# Side-chain swaps in a minibinder against methionine–tRNA ligase

A phenylalanine on a loop, next to a methionine and a pair of basic residues, was the landmark of this site on methionine–tRNA ligase from the TACK group. The structures and outcomes described here were all predicted by a model, and none was measured.

Target sequence: MSLLDFGDFAKLDIRVGLIVKAERVPGAKKLLHLEIDFGGDVKSCVAGLAEYYSHEELLNKMVAAVMNLKPRKMFGFESQVMLLAAIDRQDPSKVSLLIPDRPVQAGSKVT

Starting binder: SEEELRRTLRRFQRFIEEMAEELMKAGSDEEEDRALYKTMDKILKVAKENNVIVDFVQLPFIVFYLADEVVEEIRRRQ

In silico complex, binder last:
Amino acid sequence: MSLLDFGDFAKLDIRVGLIVKAERVPGAKKLLHLEIDFGGDVKSCVAGLAEYYSHEELLNKMVAAVMNLKPRKMFGFESQVMLLAAIDRQDPSKVSLLIPDRPVQAGSKVT
Amino acid sequence: SEEELRRTLRRFQRFIEEMAEELMKAGSDEEEDRALYKTMDKILKVAKENNVIVDFVQLPFIVFYLADEVVEEIRRRQ
Repeated sequence: MSLLDFGDFAKLDIRVGLIVKAERVPGAKKLLHLEIDFGGDVKSCVAGLAEYYSHEELLNKMVAAVMNLKPRKMFGFESQVMLLAAIDRQDPSKVSLLIPDRPVQAGSKVT
Repeated sequence: SEEELRRTLRRFQRFIEEMAEELMKAGSDEEEDRALYKTMDKILKVAKENNVIVDFVQLPFIVFYLADEVVEEIRRRQ
């Protein structure tokens, strides 16, 4: 286990956002394309969630995402943000998205 | 075991290197997408077989990032 300098952690821009679109990626059955509203600023994400969440289940979910990664185009979408999730230590089929415990506005910063 | 984990990680590295070569030959976004999905599939299968946890949610981003780094390294050597 290596320790991270706080200055490196402080560079992360993590926010909560509302999933306003969720769809399957044609030709990539394990991937979903999401559009996530961060308070009037909608970002796109391609994520390996399809085997764990239905796209209907994700719609209107508040999620935590890293905002300041360089985007990468995949399957016709720019993947602009990265969702945060936990994977169970003993059963890797158990994937759980990180969500705010209490209501906060889309775009709120995670610290 | 630690030895089995290291062997599995070396297999992942080889899959990433193969994807990088495919990216260098790719002439379209569709060819890049196929290389991505194929590489993800290989990584997920080997991870499951060896009880290695991978970051499934971010996997497409991680795989592209690592393959792009290999492409850059190959191009620096040339």

The binder's second and third helices met the target stretch from Arg72 to Phe75, while the loop between them ran past target Gly48, Tyr52 and Leu83. Each step changed the best binder so far, called the parent.

## Step 1: glutamate 32 to tryptophan, phenylalanine 56 to glutamine

Predicted affinity with these swaps was about level with the parent's. On helix 2, Trp32 gave up the salt bridge to target Arg72. In the loop, Gln56 still touched target Tyr52 and added Ile87, Val95 and a hydrogen bond to the Pro92 backbone. Gains and losses may have cancelled, and neither swap was kept.

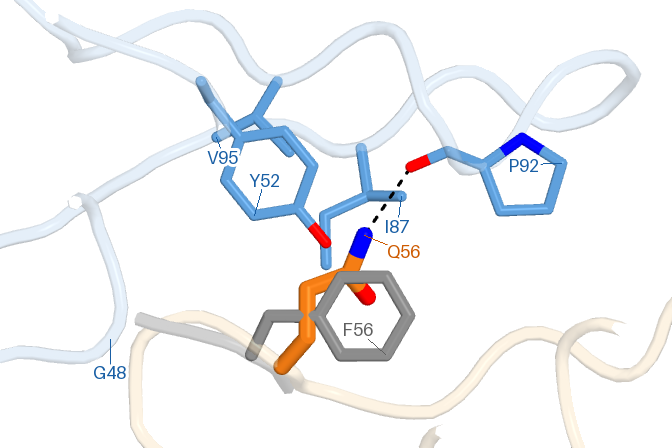
Phenylalanine 56 to glutamine, with the old side chain gray, the new one orange, and target residues including Tyr52, Ile87 and Pro92 blue. In every panel, a dashed line is a polar contact in that particular model; the text counts only contacts that most of the models share.

## Step 2: aspartate 33 to phenylalanine

The complex bearing Phe33 was likely looser than the parent's. Asp33, on helix 2, had rested against target Phe75 and hydrogen-bonded to its backbone. A phenyl ring cannot make that bond, but its placement was too uncertain to establish a cause. Aspartate stayed.

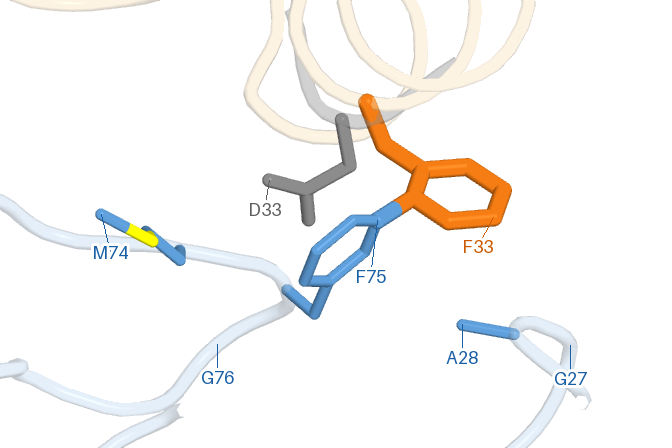
Aspartate 33 to phenylalanine, near target Met74 and Phe75.

## Step 3: isoleucine 53 to methionine

With Met53, the modelled complex held about as before. Ile53 in the binder loop had touched target Pro92, and the longer methionine also reached Ile87 and Arg89. The extra reach brought no evident benefit, so the parent stood.

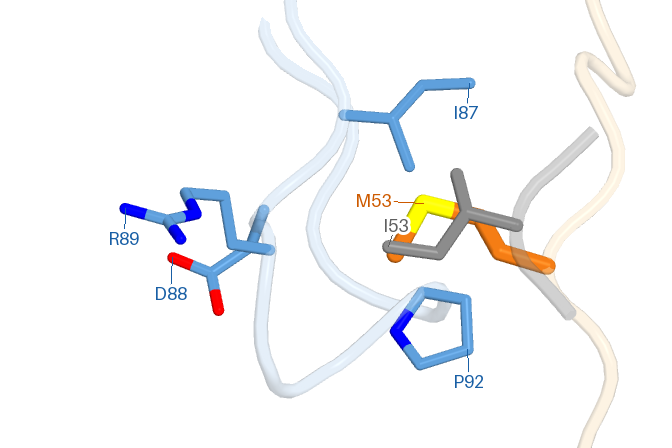
Isoleucine 53 to methionine, beside target Ile87, Arg89 and Pro92.

## Step 4: glutamate 32 to aspartate

Computed affinity barely moved with Asp32, which was not retained. The shorter acid lost the salt bridge to target Arg72, suggesting that this pairing contributed little. Surface ion pairs often only repay the cost of shedding water.

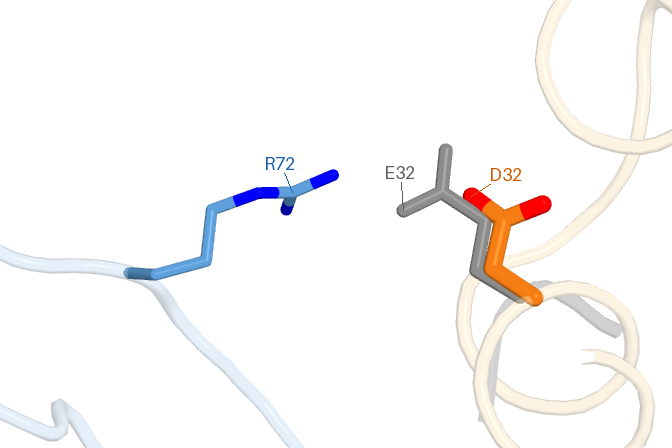
Glutamate 32 to aspartate, with target Arg72.

## Step 5: glutamine 58 to asparagine

The binder carrying Asn58 likely formed a tighter complex, and it became the parent. Both amides at this loop position lay against target Met82 and hydrogen-bonded to the Leu83 backbone, so the contacts did not explain the gain. Perhaps the shorter chain sacrificed less freedom to make the same bond.

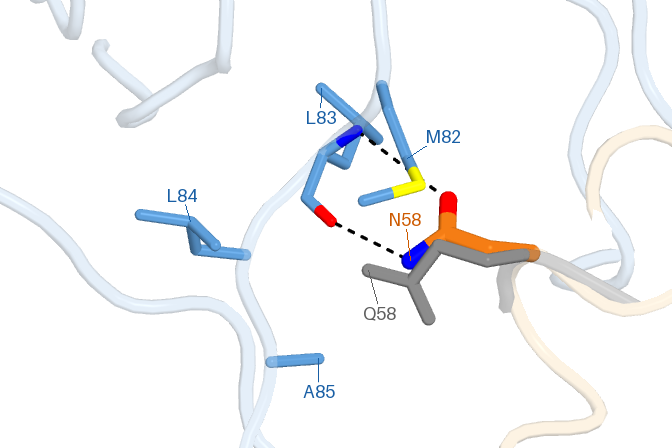
Glutamine 58 to asparagine, beside target Met82 and Leu83.

## Step 6: phenylalanine 12 to methionine, phenylalanine 61 to leucine

These swaps left the predicted complex about as strong as before. Position 12, on helix 1, had no lasting target contact either way. On helix 3, Phe61 had touched target Leu69; Leu61 met Met82 instead, while binder Tyr65 took up Leu69 and bonded to the target's Lys70 backbone. The pair was set aside.

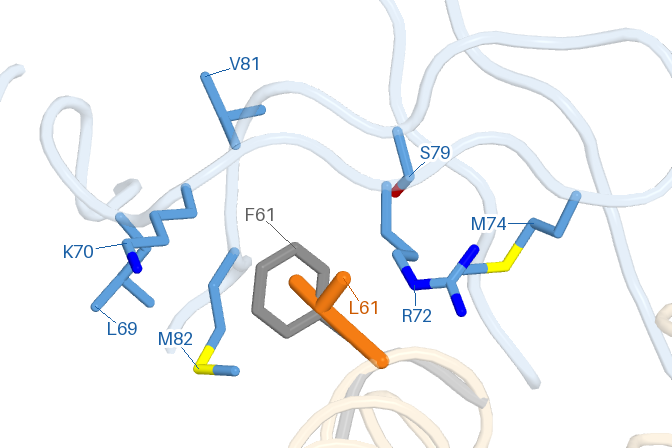
Phenylalanine 61 to leucine, near target Leu69 and Met82.

## Step 7: tyrosine 37 to leucine

Predicted affinity improved with Leu37, which was carried forward. On helix 2, the tyrosine had contacted target Ala28 and Phe75. Leucine kept Phe75, and binder Asp33 gained target Met74, although binder Leu36 and Phe56 each lost a partner. A compact aliphatic group may have fitted beside the target's ring more easily.

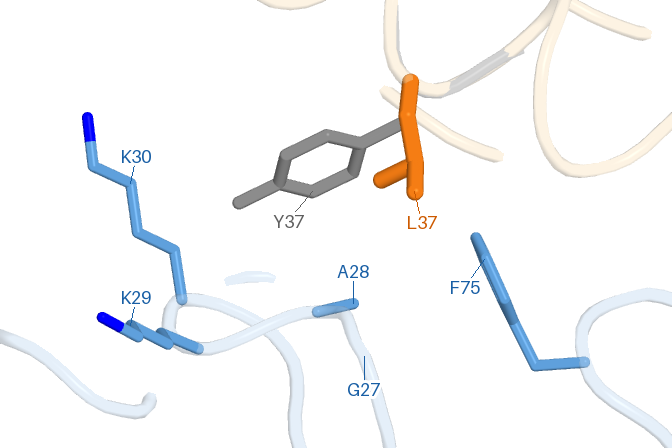
Tyrosine 37 to leucine, beside target Ala28 and Phe75.

## Step 8: leucine 23 to tyrosine

The complex with Tyr23 was likely looser, and the swap was dropped. From helix 1, leucine had only grazed target Arg72, whereas tyrosine pressed against it and formed a hydrogen bond. Meanwhile binder Asp29, Glu32 and Asp33 lost contacts along target Arg72 to Met74, so the ring may have displaced helix 2.

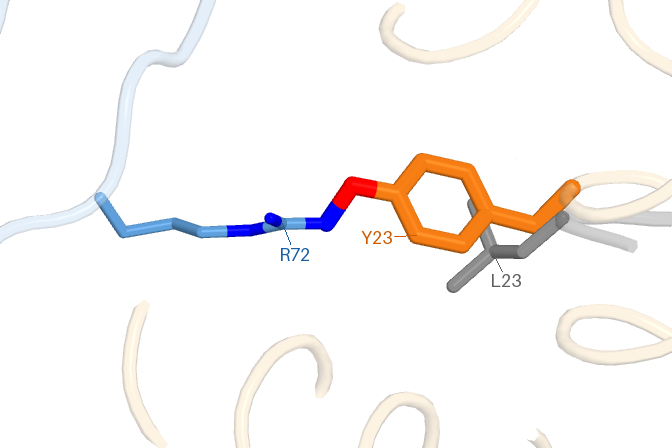
Leucine 23 to tyrosine, with target Arg72.

## Step 9: aspartate 29 to glutamate, phenylalanine 61 to leucine

After these swaps, modelled binding stayed much the same, and neither was kept. Glu29, on helix 2, preserved the salt bridge to target Lys73. Leu61 again traded target Leu69 for Met82, with binder Tyr65 settling against target Leu69 and Lys70.

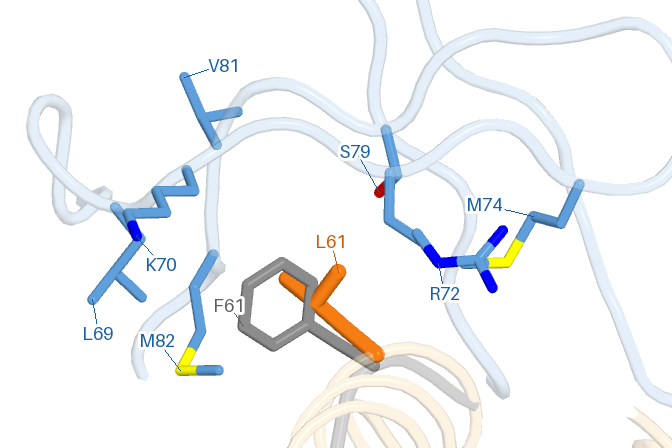
Phenylalanine 61 to leucine, with target Leu69, Lys70 and Met82.

## Step 10: isoleucine 53 to asparagine, phenylalanine 64 to tryptophan

Expected affinity declined with this pair, so it was discarded. Polar Asn53 kept target Pro92 but lost Ile87 and Arg89. On helix 3, Trp64 kept target Arg72 but lost Met74, and helix 2 shed the same contacts as in step 8. Either lost nonpolar packing or added bulk could have been responsible.

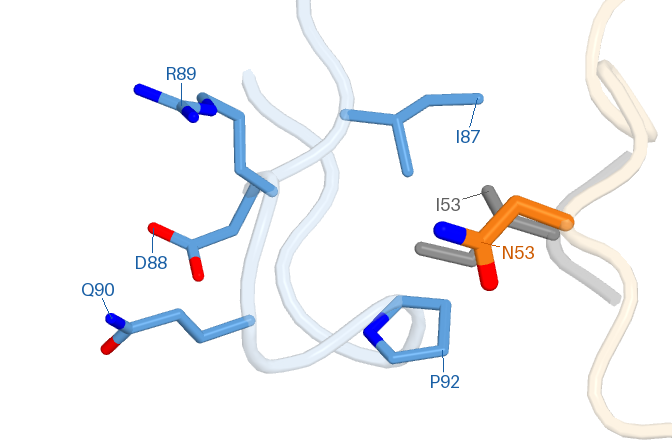
Isoleucine 53 to asparagine, near target Ile87, Arg89 and Pro92.

## Step 11: phenylalanine 56 to tyrosine

The complex bearing Tyr56 was likely no different in strength. In this parent, Phe56 lay against target Lys30 and Gly48; tyrosine instead met Tyr52, Ile87 and Pro92. Neither ring placement seemed preferred, and the parent stood.

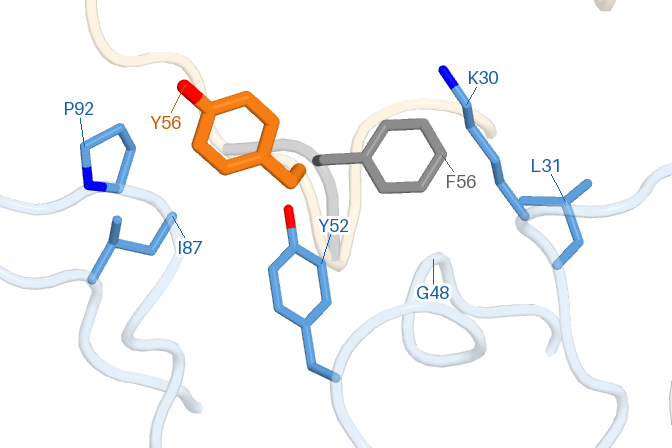
Phenylalanine 56 to tyrosine, among target Lys30, Gly48, Tyr52 and Ile87.

## Step 12: phenylalanine 56 to valine, phenylalanine 61 to leucine

Owing to these swaps, the predicted complex strengthened, and both entered the parent. Val56 contacted target Tyr52 in place of Lys30 and Gly48, and Leu61 moved from target Leu69 to Met82. Binder Val57 gained target Leu83, while binder Tyr65 engaged Leu69 and the Lys70 backbone. Leu61 had been neutral in earlier pairings, which hinted at valine or the combination, but valine was never tried alone.

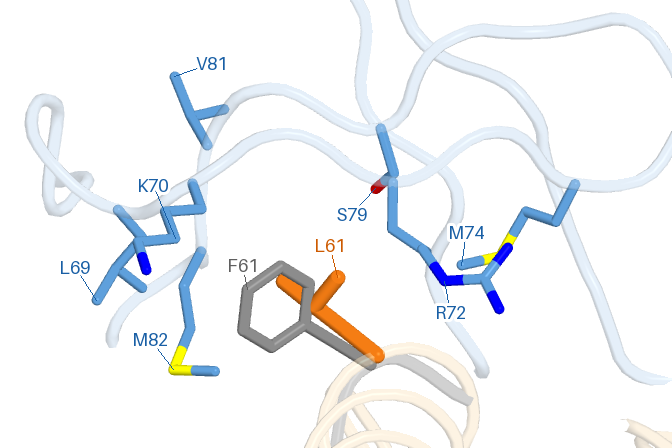
Phenylalanine 61 to leucine, beside target Leu69, Lys70 and Met82.

## Step 13: valine 54 to tryptophan, valine 56 to arginine

Computed affinity fell with these loop swaps, and both valines stayed. Trp54, like valine, only brushed target Ile87. Arg56 kept target Tyr52, added Pro92 and Val95, and bonded to the Pro92 backbone. The added contacts did not explain the decline, though accommodating two large side chains may have been costly.

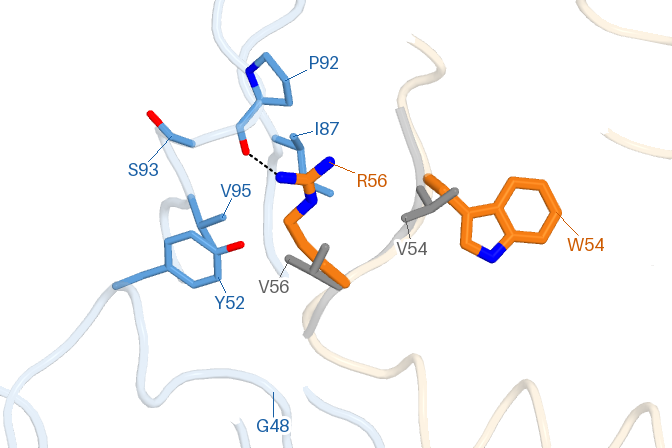
Valine 54 to tryptophan and valine 56 to arginine, near target Tyr52, Ile87 and Pro92.

## Step 14: valine 57 to threonine

The binder with Thr57 likely held about as tightly as the parent and was not adopted. Similar in shape to valine, threonine preserved the loop's packing against target Leu49 and Leu83. The hydrogen bond to target Gly48, made between backbones, also survived.

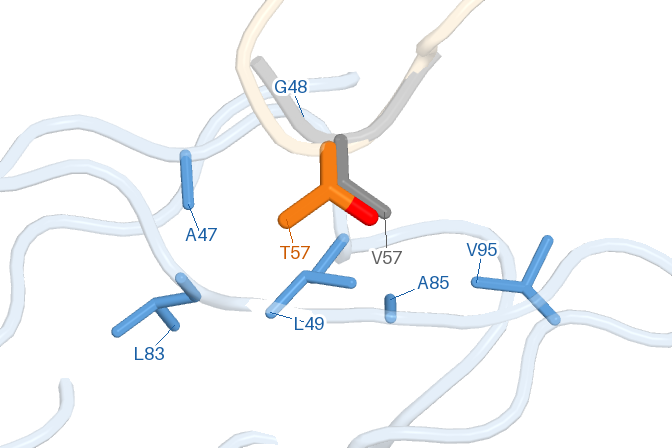
Valine 57 to threonine, beside target Gly48, Leu49 and Leu83.

## Step 15: aspartate 29 to glutamate

With Glu29 alone, the modelled complex remained about as stable. The longer acid kept the salt bridge to target Lys73 and added packing against it. Either length seemed adequate, and aspartate stayed.

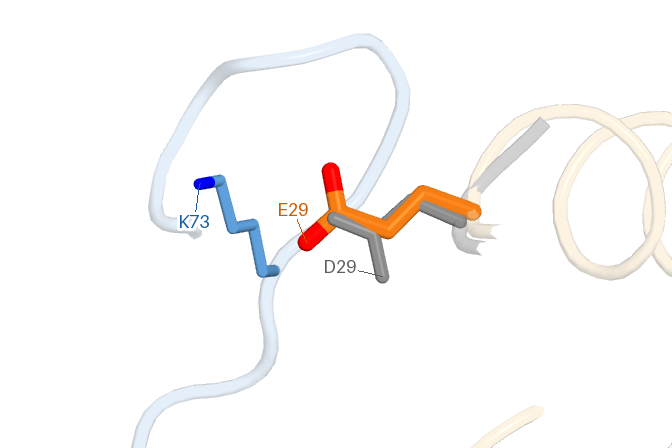
Aspartate 29 to glutamate, with target Lys73.

## Step 16: methionine 40 to valine

Predicted affinity dropped with Val40, so methionine remained. Its glancing contact from helix 2 to target Leu31 disappeared, and binder Pro60 lost target Met74. Methionine may have supported the surrounding packing; valine is shorter, and its branching suits helices poorly.

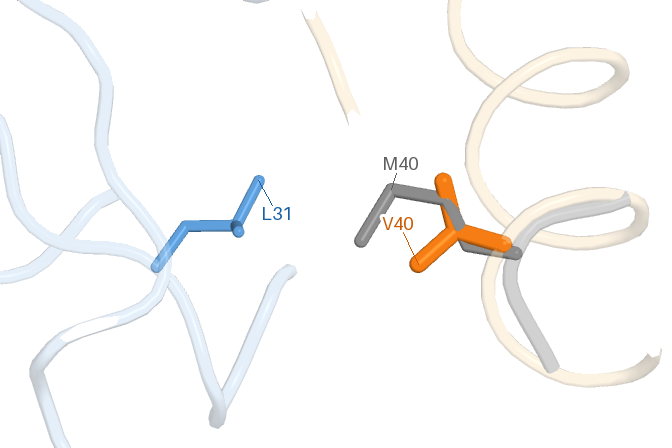
Methionine 40 to valine, with target Leu31.

## Step 17: asparagine 58 to valine

The complex bearing Val58 was likely looser, and the swap was rejected. Valine still touched target Met82 but could not hydrogen-bond to the Leu83 backbone, and binder Val57 and Pro60 also lost packing. Together with step 5, this suggested that both the amide and its reach mattered.

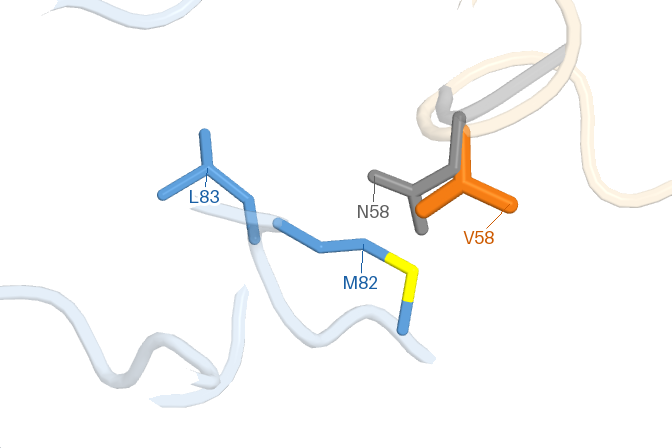
Asparagine 58 to valine, beside target Met82 and Leu83.

## Step 18: aspartate 33 to leucine

Leu33 left computed binding about where it was and was not kept. It lost target Met74 and the bond to the Phe75 backbone, but lay against Ala28 and Phe75, while binder Glu32 picked up a bond to that backbone. Such compensation may explain why leucine was tolerated where the bulkier phenylalanine was not.

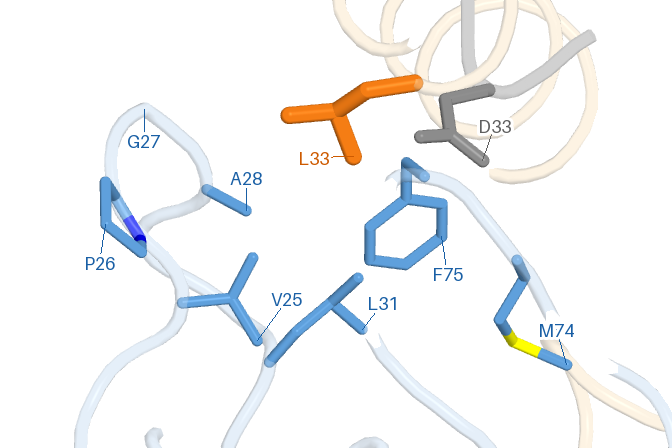
Aspartate 33 to leucine, near target Ala28, Met74 and Phe75.

## Step 19: aspartate 29 to histidine

Expected affinity with His29 showed no real departure from the parent, which stood. Histidine replaced the salt bridge to target Lys73 with simple packing, suggesting that a negative charge was optional here.

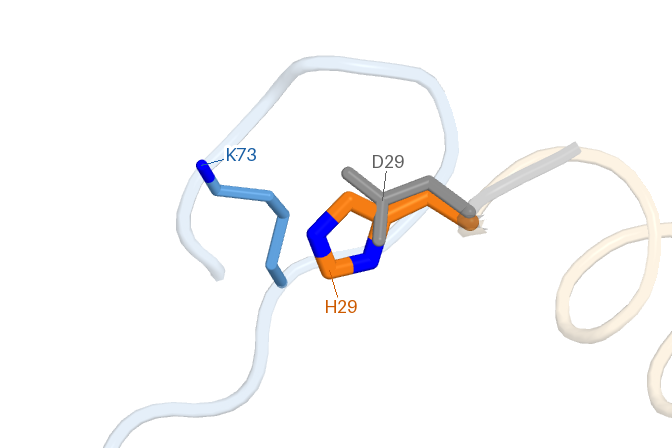
Aspartate 29 to histidine, with target Lys73.

## What this target wants from a binder

The best design came from step 12 and was predicted to bind far better than the start. It combined glutamine 58 to asparagine, tyrosine 37 to leucine, phenylalanine 56 to valine and phenylalanine 61 to leucine, and its interface was modelled with confidence.

Final binder: SEEELRRTLRRFQRFIEEMAEELMKAGSDEEEDRALLKTMDKILKVAKENNVIVDVVNLPLIVFYLADEVVEEIRRRQ

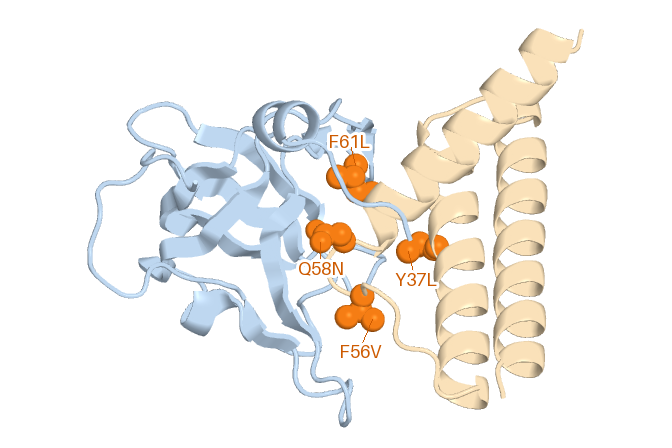
The final complex, with the target pale blue, the binder pale orange and side chains that differ from the start as orange spheres.

In the binder loop, the predictions favored compact residues that bonded to the target's backbone: a short amide at 58 for Leu83, and valine or threonine at 57 beside Gly48. Around them, they favored modest nonpolar side chains, with Leu37 on target Phe75 and, as a pair, Val56 on target Tyr52 and Leu61 on target Met82. Binder Pro60 and Phe64 covered target Met74, Tyr65 held target Leu69 and Lys70, and isoleucine or methionine at 53 served near target Ile87.

Binder Asp29, Glu32 and Asp68 paired with target Lys73 and Arg72, though the first two bridges each appeared dispensable and Asp68 was never varied. Position 33 accepted aspartate or leucine. The predictions disfavored valine at 40 or 58, the aromatic rings tried at 23 and 33, and the pairs Asn53 with Trp64 and Trp54 with Arg56. Larger side chains that simply touched more of the target brought no predicted gain.